Designing a minibinder against a peptide synthase from Actinomycetes

Let us begin with the surface that the binder covers. Our target is a peptide synthase from Actinomycetes, possibly just one domain of it, and the site is a patch of helices and loops where phenylalanines, leucines and a methionine lie among acidic side chains and a serine. A 94-residue minibinder lays two helices across this patch.

Target sequence: MTTRPSEQVAGAGDPAPVVAKVVSEVAEVEVAPDQSFFDLGLDSIQLMDICNRLNETYGEVIDLFLLFENPTVTECAAIIREHQAAG

Starting binder: SEDEKKFRRLINKIKFAIDFADNIKKYDVSKETYKKLILYLAKLIEEAFELIEKLKKEKGEDSERMIEILRRMIKKLLSLLYEFLGIIEEEEDD

Predicted complex (target, then binder):
């Protein structure tokens, strides 16, 4: 975090819509930003698929256990933003 | 309550960790993934013990039910942990 956070938000794609899209595609239902992935009827293989898709887009940013600890669109997007900023 | 929210979140993490553990044997995953799973199971066991201690001190309305469930989950997690440690030991010969 540091210098021009509003510029970074305005100039970079927000990862939350991408996370929501990936999760909704795998779960075949729409997901709200704070809805727990644990409540979507997914199994662990589907959660691993979500991780793989996000990592294809953003680099190796989320492993399965990090997803278990952060099971919402909002939480996953925050992790992705943090990795991008640390870059 | 806050304790119920922590309980539900922890139980969900445990259920999905168990589900992954059951499926990991069907995939040809790396030894590193097995080690990460072992560490995560240990983390969940620690969290479960910590929540049990909190529930004992606070004596909330559903504390005894939650404690009983957490103890059963710890037993399941320990069983899995023991199983996966046996797998890792097969490759520890020097």
């Amino acid at each position: 975090m540091t210098t021009r956070p509003s510029e970074q938000v305005a100039g970079a794609g927000d990862p939350a819509p991408v996370v929501a899209k990936v999760v909704s595609e795998v779960a075949e239902v729409e997901v709200a930003p704070d809805q727990s992935f644990f409540d979507l009827g997914l199994d662990s293989i589907q959660l691993m698929d979500i991780c793989n898709r996000l990592n294809e887009t953003y680099g190796e940013v989320i492993d399965l256990f990090l997803l278990f600890e952060n099971p919402t669109v909002t939480e996953c997007a925050a992790i992705i933003r943090e990795h991008q900023a640390a870059g | 309550s806050e304790d119920e929210k922590k309980f539900r979140r922890l139980i969900n993490k445990i259920k999905f960790a168990i589900d992954f553990a059951d499926n990991i044997k069907k995939y040809d995953v790396s030894k590193e993934t097995y080690k990460k799973l072992i560490l995560y199971l240990a983390k969940l066991i620690e969290e479960a013990f910590e929540l049990i201690e909190k529930l004992k001190k606070e004596k909330g309305e559903d504390s005894e039910r939650m404690i009983e469930i957490l103890r059963r989950m710890i037993k399941k997690l320990l069983s899995l942990l023991y199983e996966f440690l046996g797998i890792i030991e097969e490759e520890e010969d020097d």

Every structure and every effect on binding here comes from computation, so take them as plausible estimates that no experiment has checked.

The binder's first helix runs from the target's Glu69 and Glu75, past Phe38 and Phe68, to Ser44 and Met48. Its second helix rests on the target's Phe65 and also reaches Glu69. Each variant is built on the current lead, the best design so far, and compared with it. Mutations always refer to the binder.

Variant 1. We start with K13Y and N23Y, both in the first helix. Lys13 lies against the target's Phe38 and Phe68 and forms a salt bridge with Glu69, while Asn23 has no consistent partner. The pair is predicted to be strongly deleterious. No reliable bound arrangement emerges, so we have no new contacts to inspect. Losing the salt bridge is a plausible cause, but we cannot separate the two mutations.

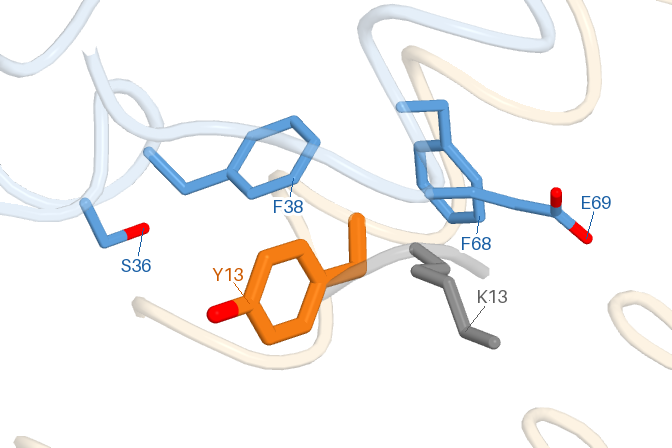
K13Y beside the target's Ser36, Phe38, Phe68 and Glu69; in all close-ups the old side chain is gray, the new one orange and the target's residues blue. In every panel, a dashed line is a polar contact in that particular model; only those that persist from model to model count as bonds in the text.

Variant 2. Next, K13N comes with F16I. Lys13 supplies the charge that meets Glu69, and its neighbor Phe16 nestles among the target's Phe38, Leu42, Asp43, Leu47 and Phe68. Predicted affinity falls sharply, and again the binder cannot be placed with confidence. Asparagine is short and uncharged, and isoleucine lacks the broad ring, so either could be responsible.

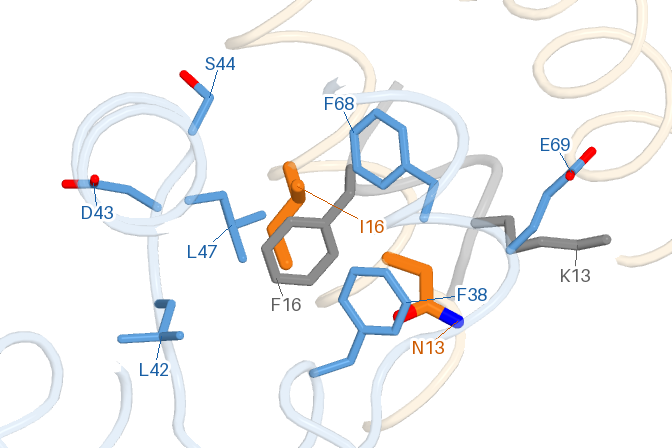
F16I and K13N, with the target's Phe38, Leu42, Asp43, Leu47, Phe68 and Glu69.

Variant 3. Now take N12D and F20Y, also in the first helix. Asn12 touches the target's Phe38. Phe20 sits against Ser44, Met48, Leu64 and Phe65, and its backbone hydrogen-bonds to Ser44. This variant is predicted to bind more tightly, and it becomes the current lead. Asp12 still touches Phe38, though it brings a negative charge near the target's Asp39. Tyr20 keeps the backbone bond and the hydrophobic partners, but its packing against Ser44 drops away in this structure. These contacts do not explain the gain, and neither mutation can claim it alone.

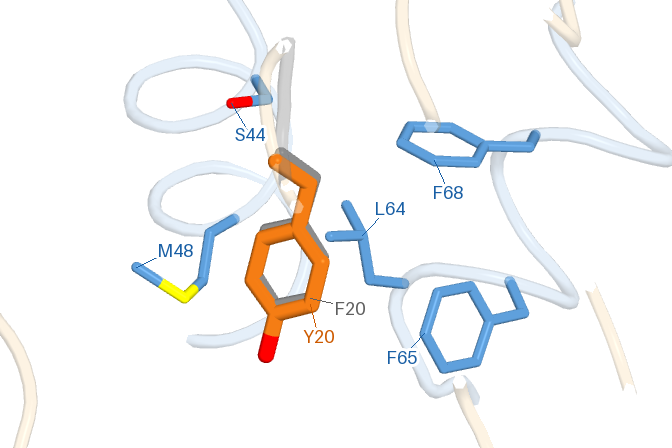
F20Y, with the target's Ser44, Met48, Leu64, Phe65 and Phe68.

Variant 4. Over in the second helix, L37T replaces a leucine that leans on the target's Phe65. The mutation is expected to enhance affinity, so the current lead now carries N12D, F20Y and L37T. Thr37 still meets Phe65. Elsewhere, the binder's Asn23 gains a hydrogen bond to Ser44 and a contact with Ile45, while its Tyr27 lets go of Ile45. Perhaps the smaller side chain allows the binder to settle a little differently.

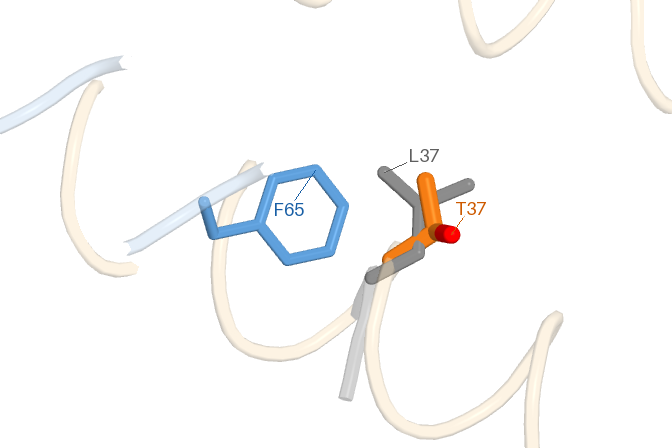
L37T beside the target's Phe65.

Variant 5. Here we combine K13N with Y20G. Lys13 pairs with Glu69, and in the current lead Tyr20 covers the target's Ser44, Met48, Leu64 and Phe65. The predicted effect is strongly negative, with no dependable picture of the complex. Glycine removes the entire ring and tends to loosen a helix, while asparagine gives up the salt bridge. Both may contribute.

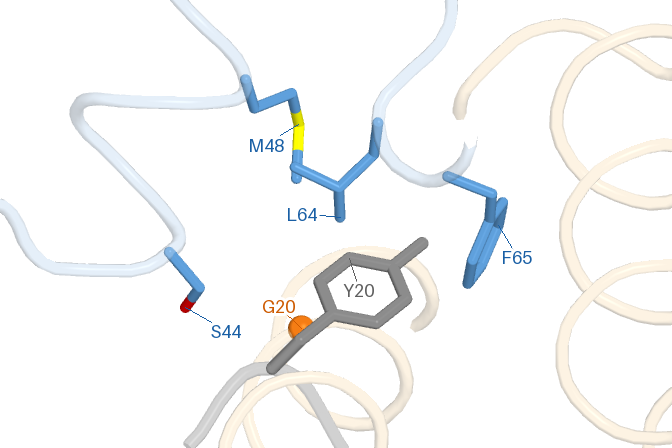
Y20G, with the target's Ser44, Met48, Leu64 and Phe65.

Variant 6. Consider D19S together with K36R. Asp19, in the first helix, hydrogen-bonds to both the backbone and the side chain of the target's Ser44. Lys36, in the second, began with a salt bridge to Asp63 but now only grazes Phe65. The variant is predicted to bind much more weakly. Arg36 makes a salt bridge with Asp63, but Ser19 merely brushes Ser44. The lost hydrogen bonds are the likelier cause, since serine has neither the reach nor the charge of aspartate.

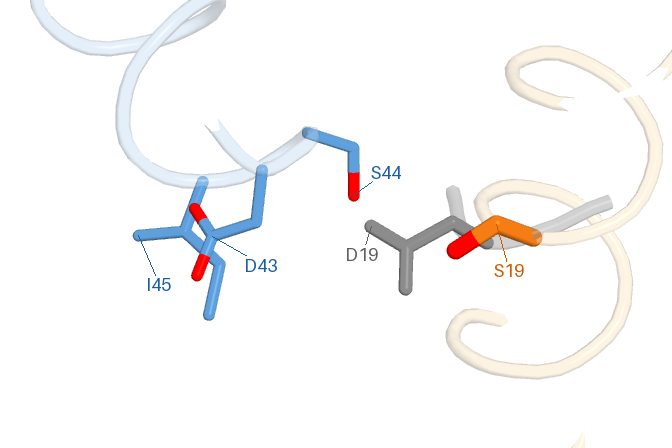
D19S, with the target's Asp43, Ser44 and Ile45.

Variant 7. K13E, on its own, reverses the charge of the lysine that lies along Phe38 and Phe68 and pairs with Glu69. Predicted affinity falls steeply, and the binder finds no convincing position on the target. This time we can assign the loss to position 13. Presumably an attraction to Glu69 has turned into repulsion.

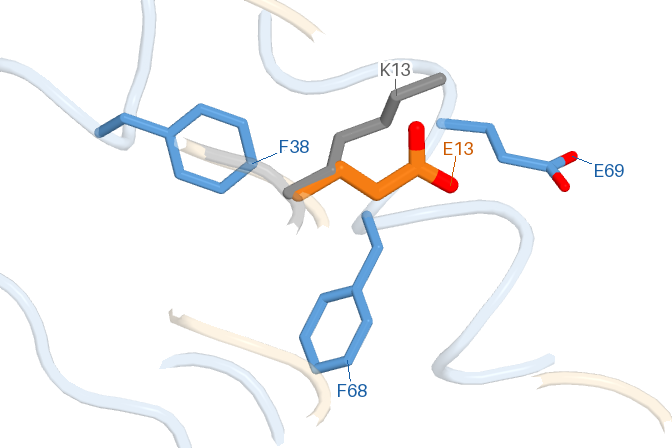
K13E, with the target's Phe38, Phe68 and Glu69.

Variant 8. Y20W enlarges the ring that rests on the target's Ser44, Met48, Leu64 and Phe65. The mutation is predicted to be neutral, and we keep Tyr20. Tryptophan retains those partners and the backbone hydrogen bond, and it also reaches Ile45. This part of the surface seems to have room for a bigger aromatic group without rewarding it.

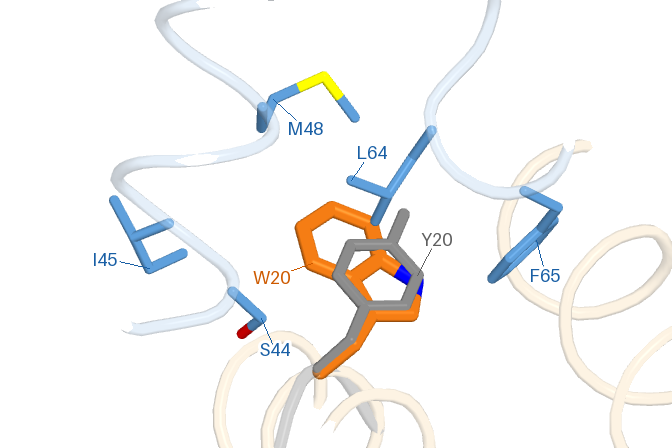
Y20W, with the target's Ser44, Ile45, Met48, Leu64 and Phe65.

Variant 9. Near the start of the first helix we have R9K. Arg9 hydrogen-bonds to the backbone of the target's Glu69, touches Pro71 and forms a salt bridge with Glu75. Predicted affinity holds about level, and the arginine stays. Lys9 preserves the backbone bond and the Pro71 contact but misses Glu75. That salt bridge apparently adds little, as is common for charge pairs exposed to water.

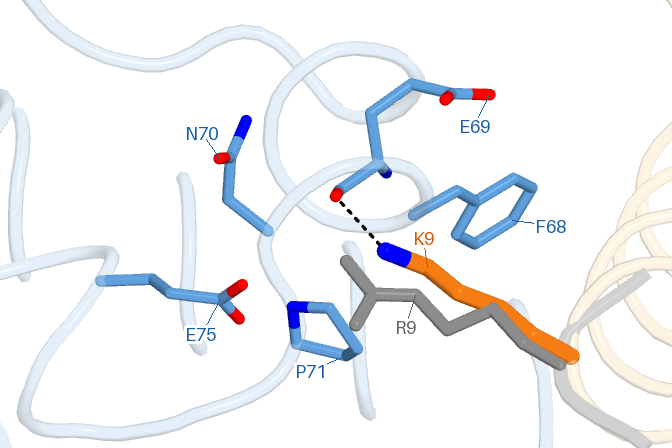
R9K, with the target's Glu69, Pro71 and Glu75.

Variant 10. T37W and Y40V both alter the second helix. Thr37 touches the target's Phe65, while Tyr40 spreads over Phe65, Phe68 and Glu69 and hydrogen-bonds to that glutamate. Together they are expected to reduce affinity greatly, and the modelled complex is too uncertain to read. Tryptophan may crowd Phe65, and valine can replace neither the ring nor the hydroxyl of tyrosine. We cannot tell which matters more.

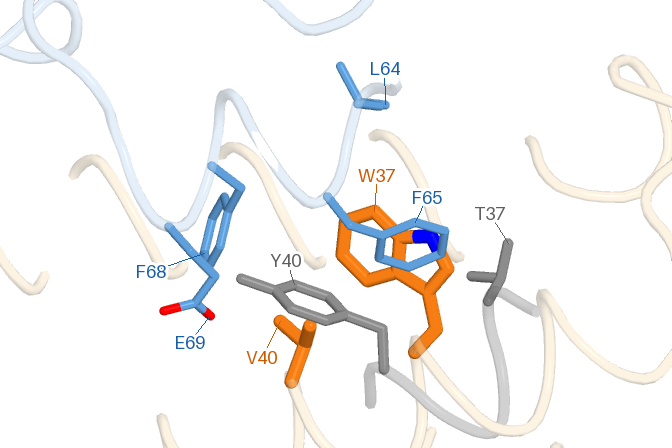
Y40V and T37W, with the target's Leu64, Phe65, Phe68 and Glu69.

Variant 11. Now F16V is paired with K36W. Phe16 occupies the hollow lined by the target's Phe38, Leu42, Asp43, Leu47 and Phe68, whereas Lys36 only skims Phe65. The predicted effect is negative, and large. Val16 still reaches Phe38, Leu47 and Phe68 but loses Leu42 and Asp43. Trp36 hardly engages Phe65, and the binder's Thr37 slips off it. An underfilled hollow would fit this result, though the tryptophan may share the blame.

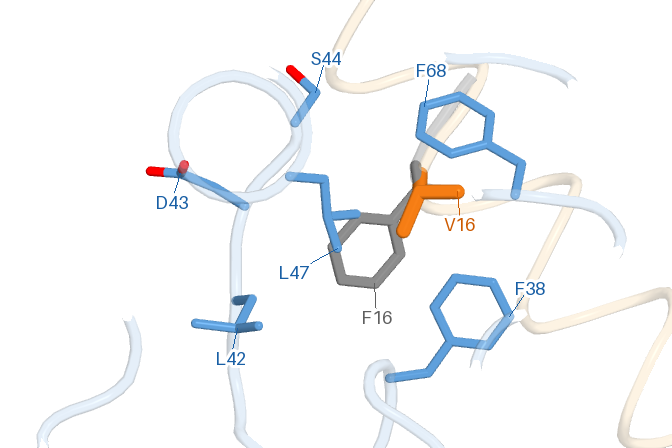
F16V, with the target's Phe38, Leu42, Asp43, Leu47 and Phe68.

Variant 12. K36R returns, this time with K43L, also in the second helix. Lys36 has just its glancing contact with Phe65, and Lys43 forms a salt bridge with the target's Glu69. The variant is predicted to bind about as well as the current lead, which we keep. Arg36 pairs with Asp63, and Leu43 finds no lasting partner. The exchanged salt bridges may cancel, or both may be minor. Because K36R is tolerated here, D19S looks all the more like the cause of the loss in variant 6.

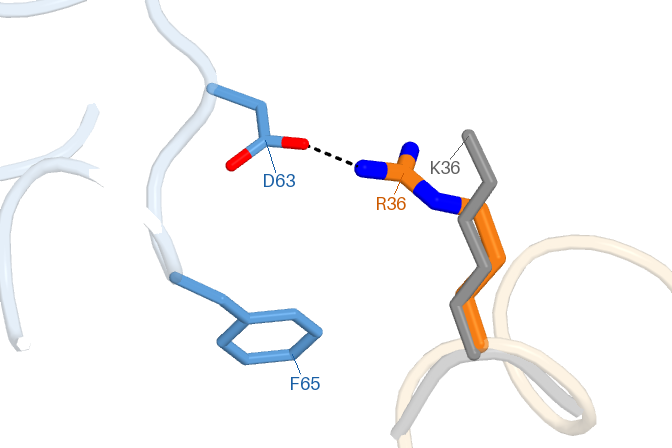
K36R, with the target's Asp63 and Phe65.

Variant 13. R9Y and K13H put rings at neighboring turns of the first helix. Arg9 reaches the target's Glu69 backbone, Pro71 and Glu75, and Lys13 meets Phe38, Phe68 and the Glu69 side chain. The combination is predicted to be highly deleterious, and no trustworthy binding mode appears. Histidine is mostly uncharged at neutral pH, so the variant probably withdraws both positive charges from an acidic region.

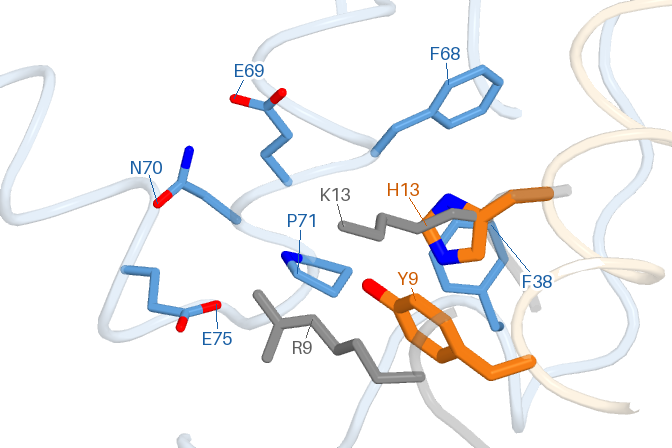
K13H and R9Y, with the target's Phe38, Phe68, Glu69, Pro71 and Glu75.

Variant 14. K13A trims the lysine to a methyl group, in place of the chain that runs past Phe38 and Phe68 to Glu69. This variant is predicted to bind far more weakly. Ala13 makes only faint contact with Phe68 and Glu69, and the binder's Arg9 leaves Pro71. Alanine suits a helix and repels nothing, so the loss suggests that the lysine's own interactions are valuable.

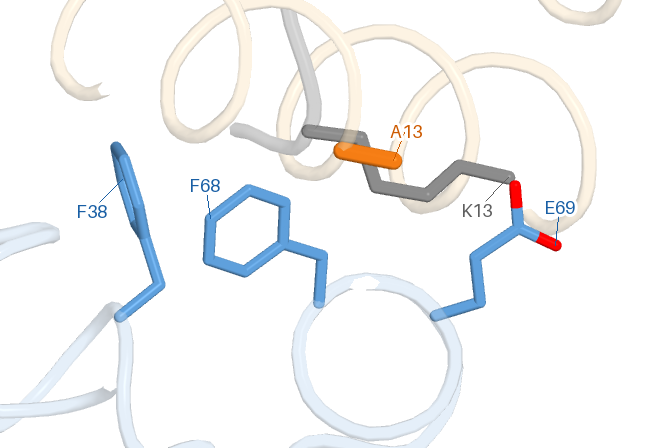
K13A, with the target's Phe38, Phe68 and Glu69.

Variant 15. With K13S, a small polar residue takes over the spot where lysine contacts Phe38, Phe68 and Glu69. Predicted affinity falls a long way. Ser13 hydrogen-bonds to the backbone of the target's Phe68, and the interface shifts around it. The binder's Lys15 picks up Phe38 and its Tyr20 picks up Phe68, but Arg9 loses Pro71, and Phe16 loses Leu42 and Asp43. The new contacts apparently cannot make up for the lysine's charge and length.

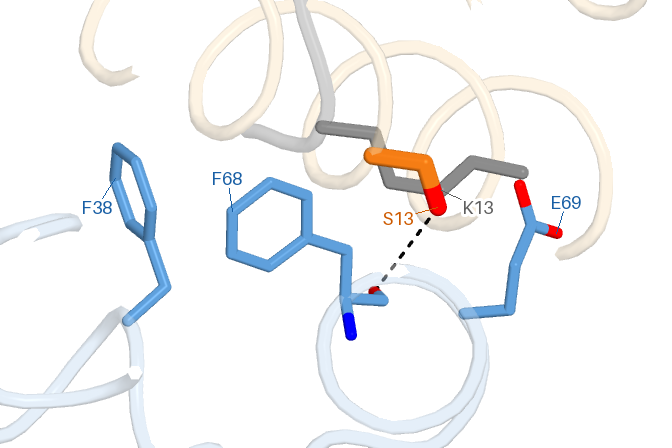
K13S, with the target's Phe38, Phe68 and Glu69.

Variant 16. D12Y replaces the aspartate that touches the target's Phe38 and sits near the similarly charged Asp39. The mutation is expected to reduce affinity. Tyr12 keeps the Phe38 contact and hydrogen-bonds to Asp39, which looks attractive locally, yet the binder's Lys13 comes away from Phe68. The bulky ring may disturb its neighbor enough to outweigh any relief from repulsion.

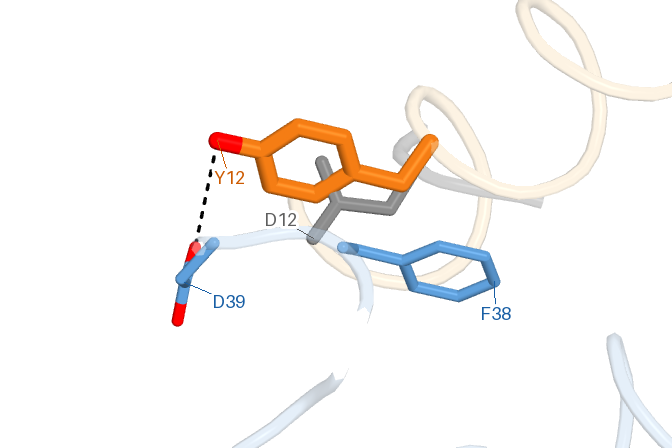
D12Y, with the target's Phe38 and Asp39.

Variant 17. K13R keeps a positive charge where lysine packs against Phe38 and Phe68 and pairs with Glu69. The predicted effect is negative, though milder than for the other replacements here. Arg13 retains the salt bridge and Phe38 but loses Phe68, while the binder's Phe16 gains a contact with Ser44. Charge seems to do much of the work, with lysine's slimmer shape providing the better fit.

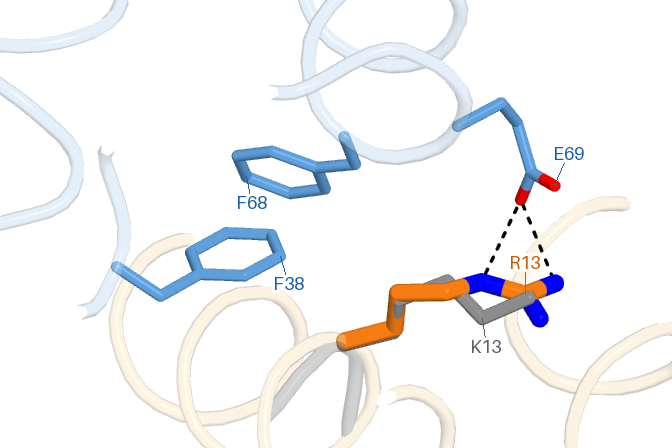
K13R, with the target's Phe38, Phe68 and Glu69.

Variant 18. R8Y changes a first-helix arginine that has no regular contact with the target. It is predicted to be neutral, and the current lead stands. Tyr8 finds no partner either, and farther along the helix Tyr20 loses its contact with Met48 at no apparent cost. Position 8 seems to lie outside the working interface.

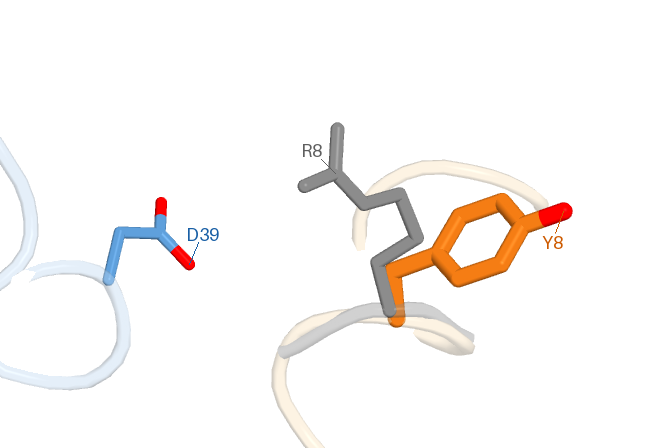
R8Y, with the target's Asp39.

The best design overall is variant 4, carrying N12D, F20Y and L37T. It is predicted to bind much more tightly than the starting design, and its interface is modelled with confidence.

Final binder: SEDEKKFRRLIDKIKFAIDYADNIKKYDVSKETYKKTILYLAKLIEEAFELIEKLKKEKGEDSERMIEILRRMIKKLLSLLYEFLGIIEEEEDD

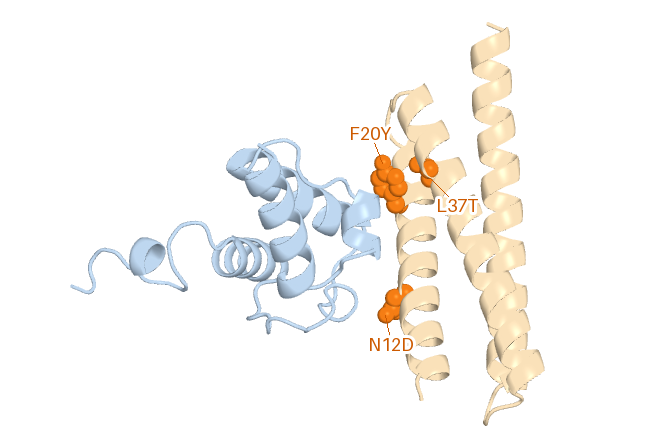
The whole final complex, with the target pale blue, the binder pale orange and the side chains that differ from the start as orange spheres.

So what does this target want from a binder? Above all, the predictions favor lysine at position 13, with its chain against the target's Phe38 and Phe68 and its charge at Glu69. Along the same helix they favor phenylalanine at 16 to fill the hydrophobic hollow, aspartate at 19 to hydrogen-bond with Ser44, and an aromatic ring at 20 over Met48, Leu64 and Phe65, where tyrosine and tryptophan do about equally well. On the second helix, they favor a compact threonine at 37 beside Phe65 and keeping tyrosine at 40. The evidence for 16, 19 and 40 comes from paired mutations, so it is less direct.

The predictions leave more freedom at position 8, allow either lysine or arginine at 9, and tolerate exchanging the salt bridge at 43 for one at 36. They argue against any of the tested replacements for Lys13, against shrinking the central aromatic residues or Asp19, and against a bulky tyrosine at 12, even when it offers a new hydrogen bond.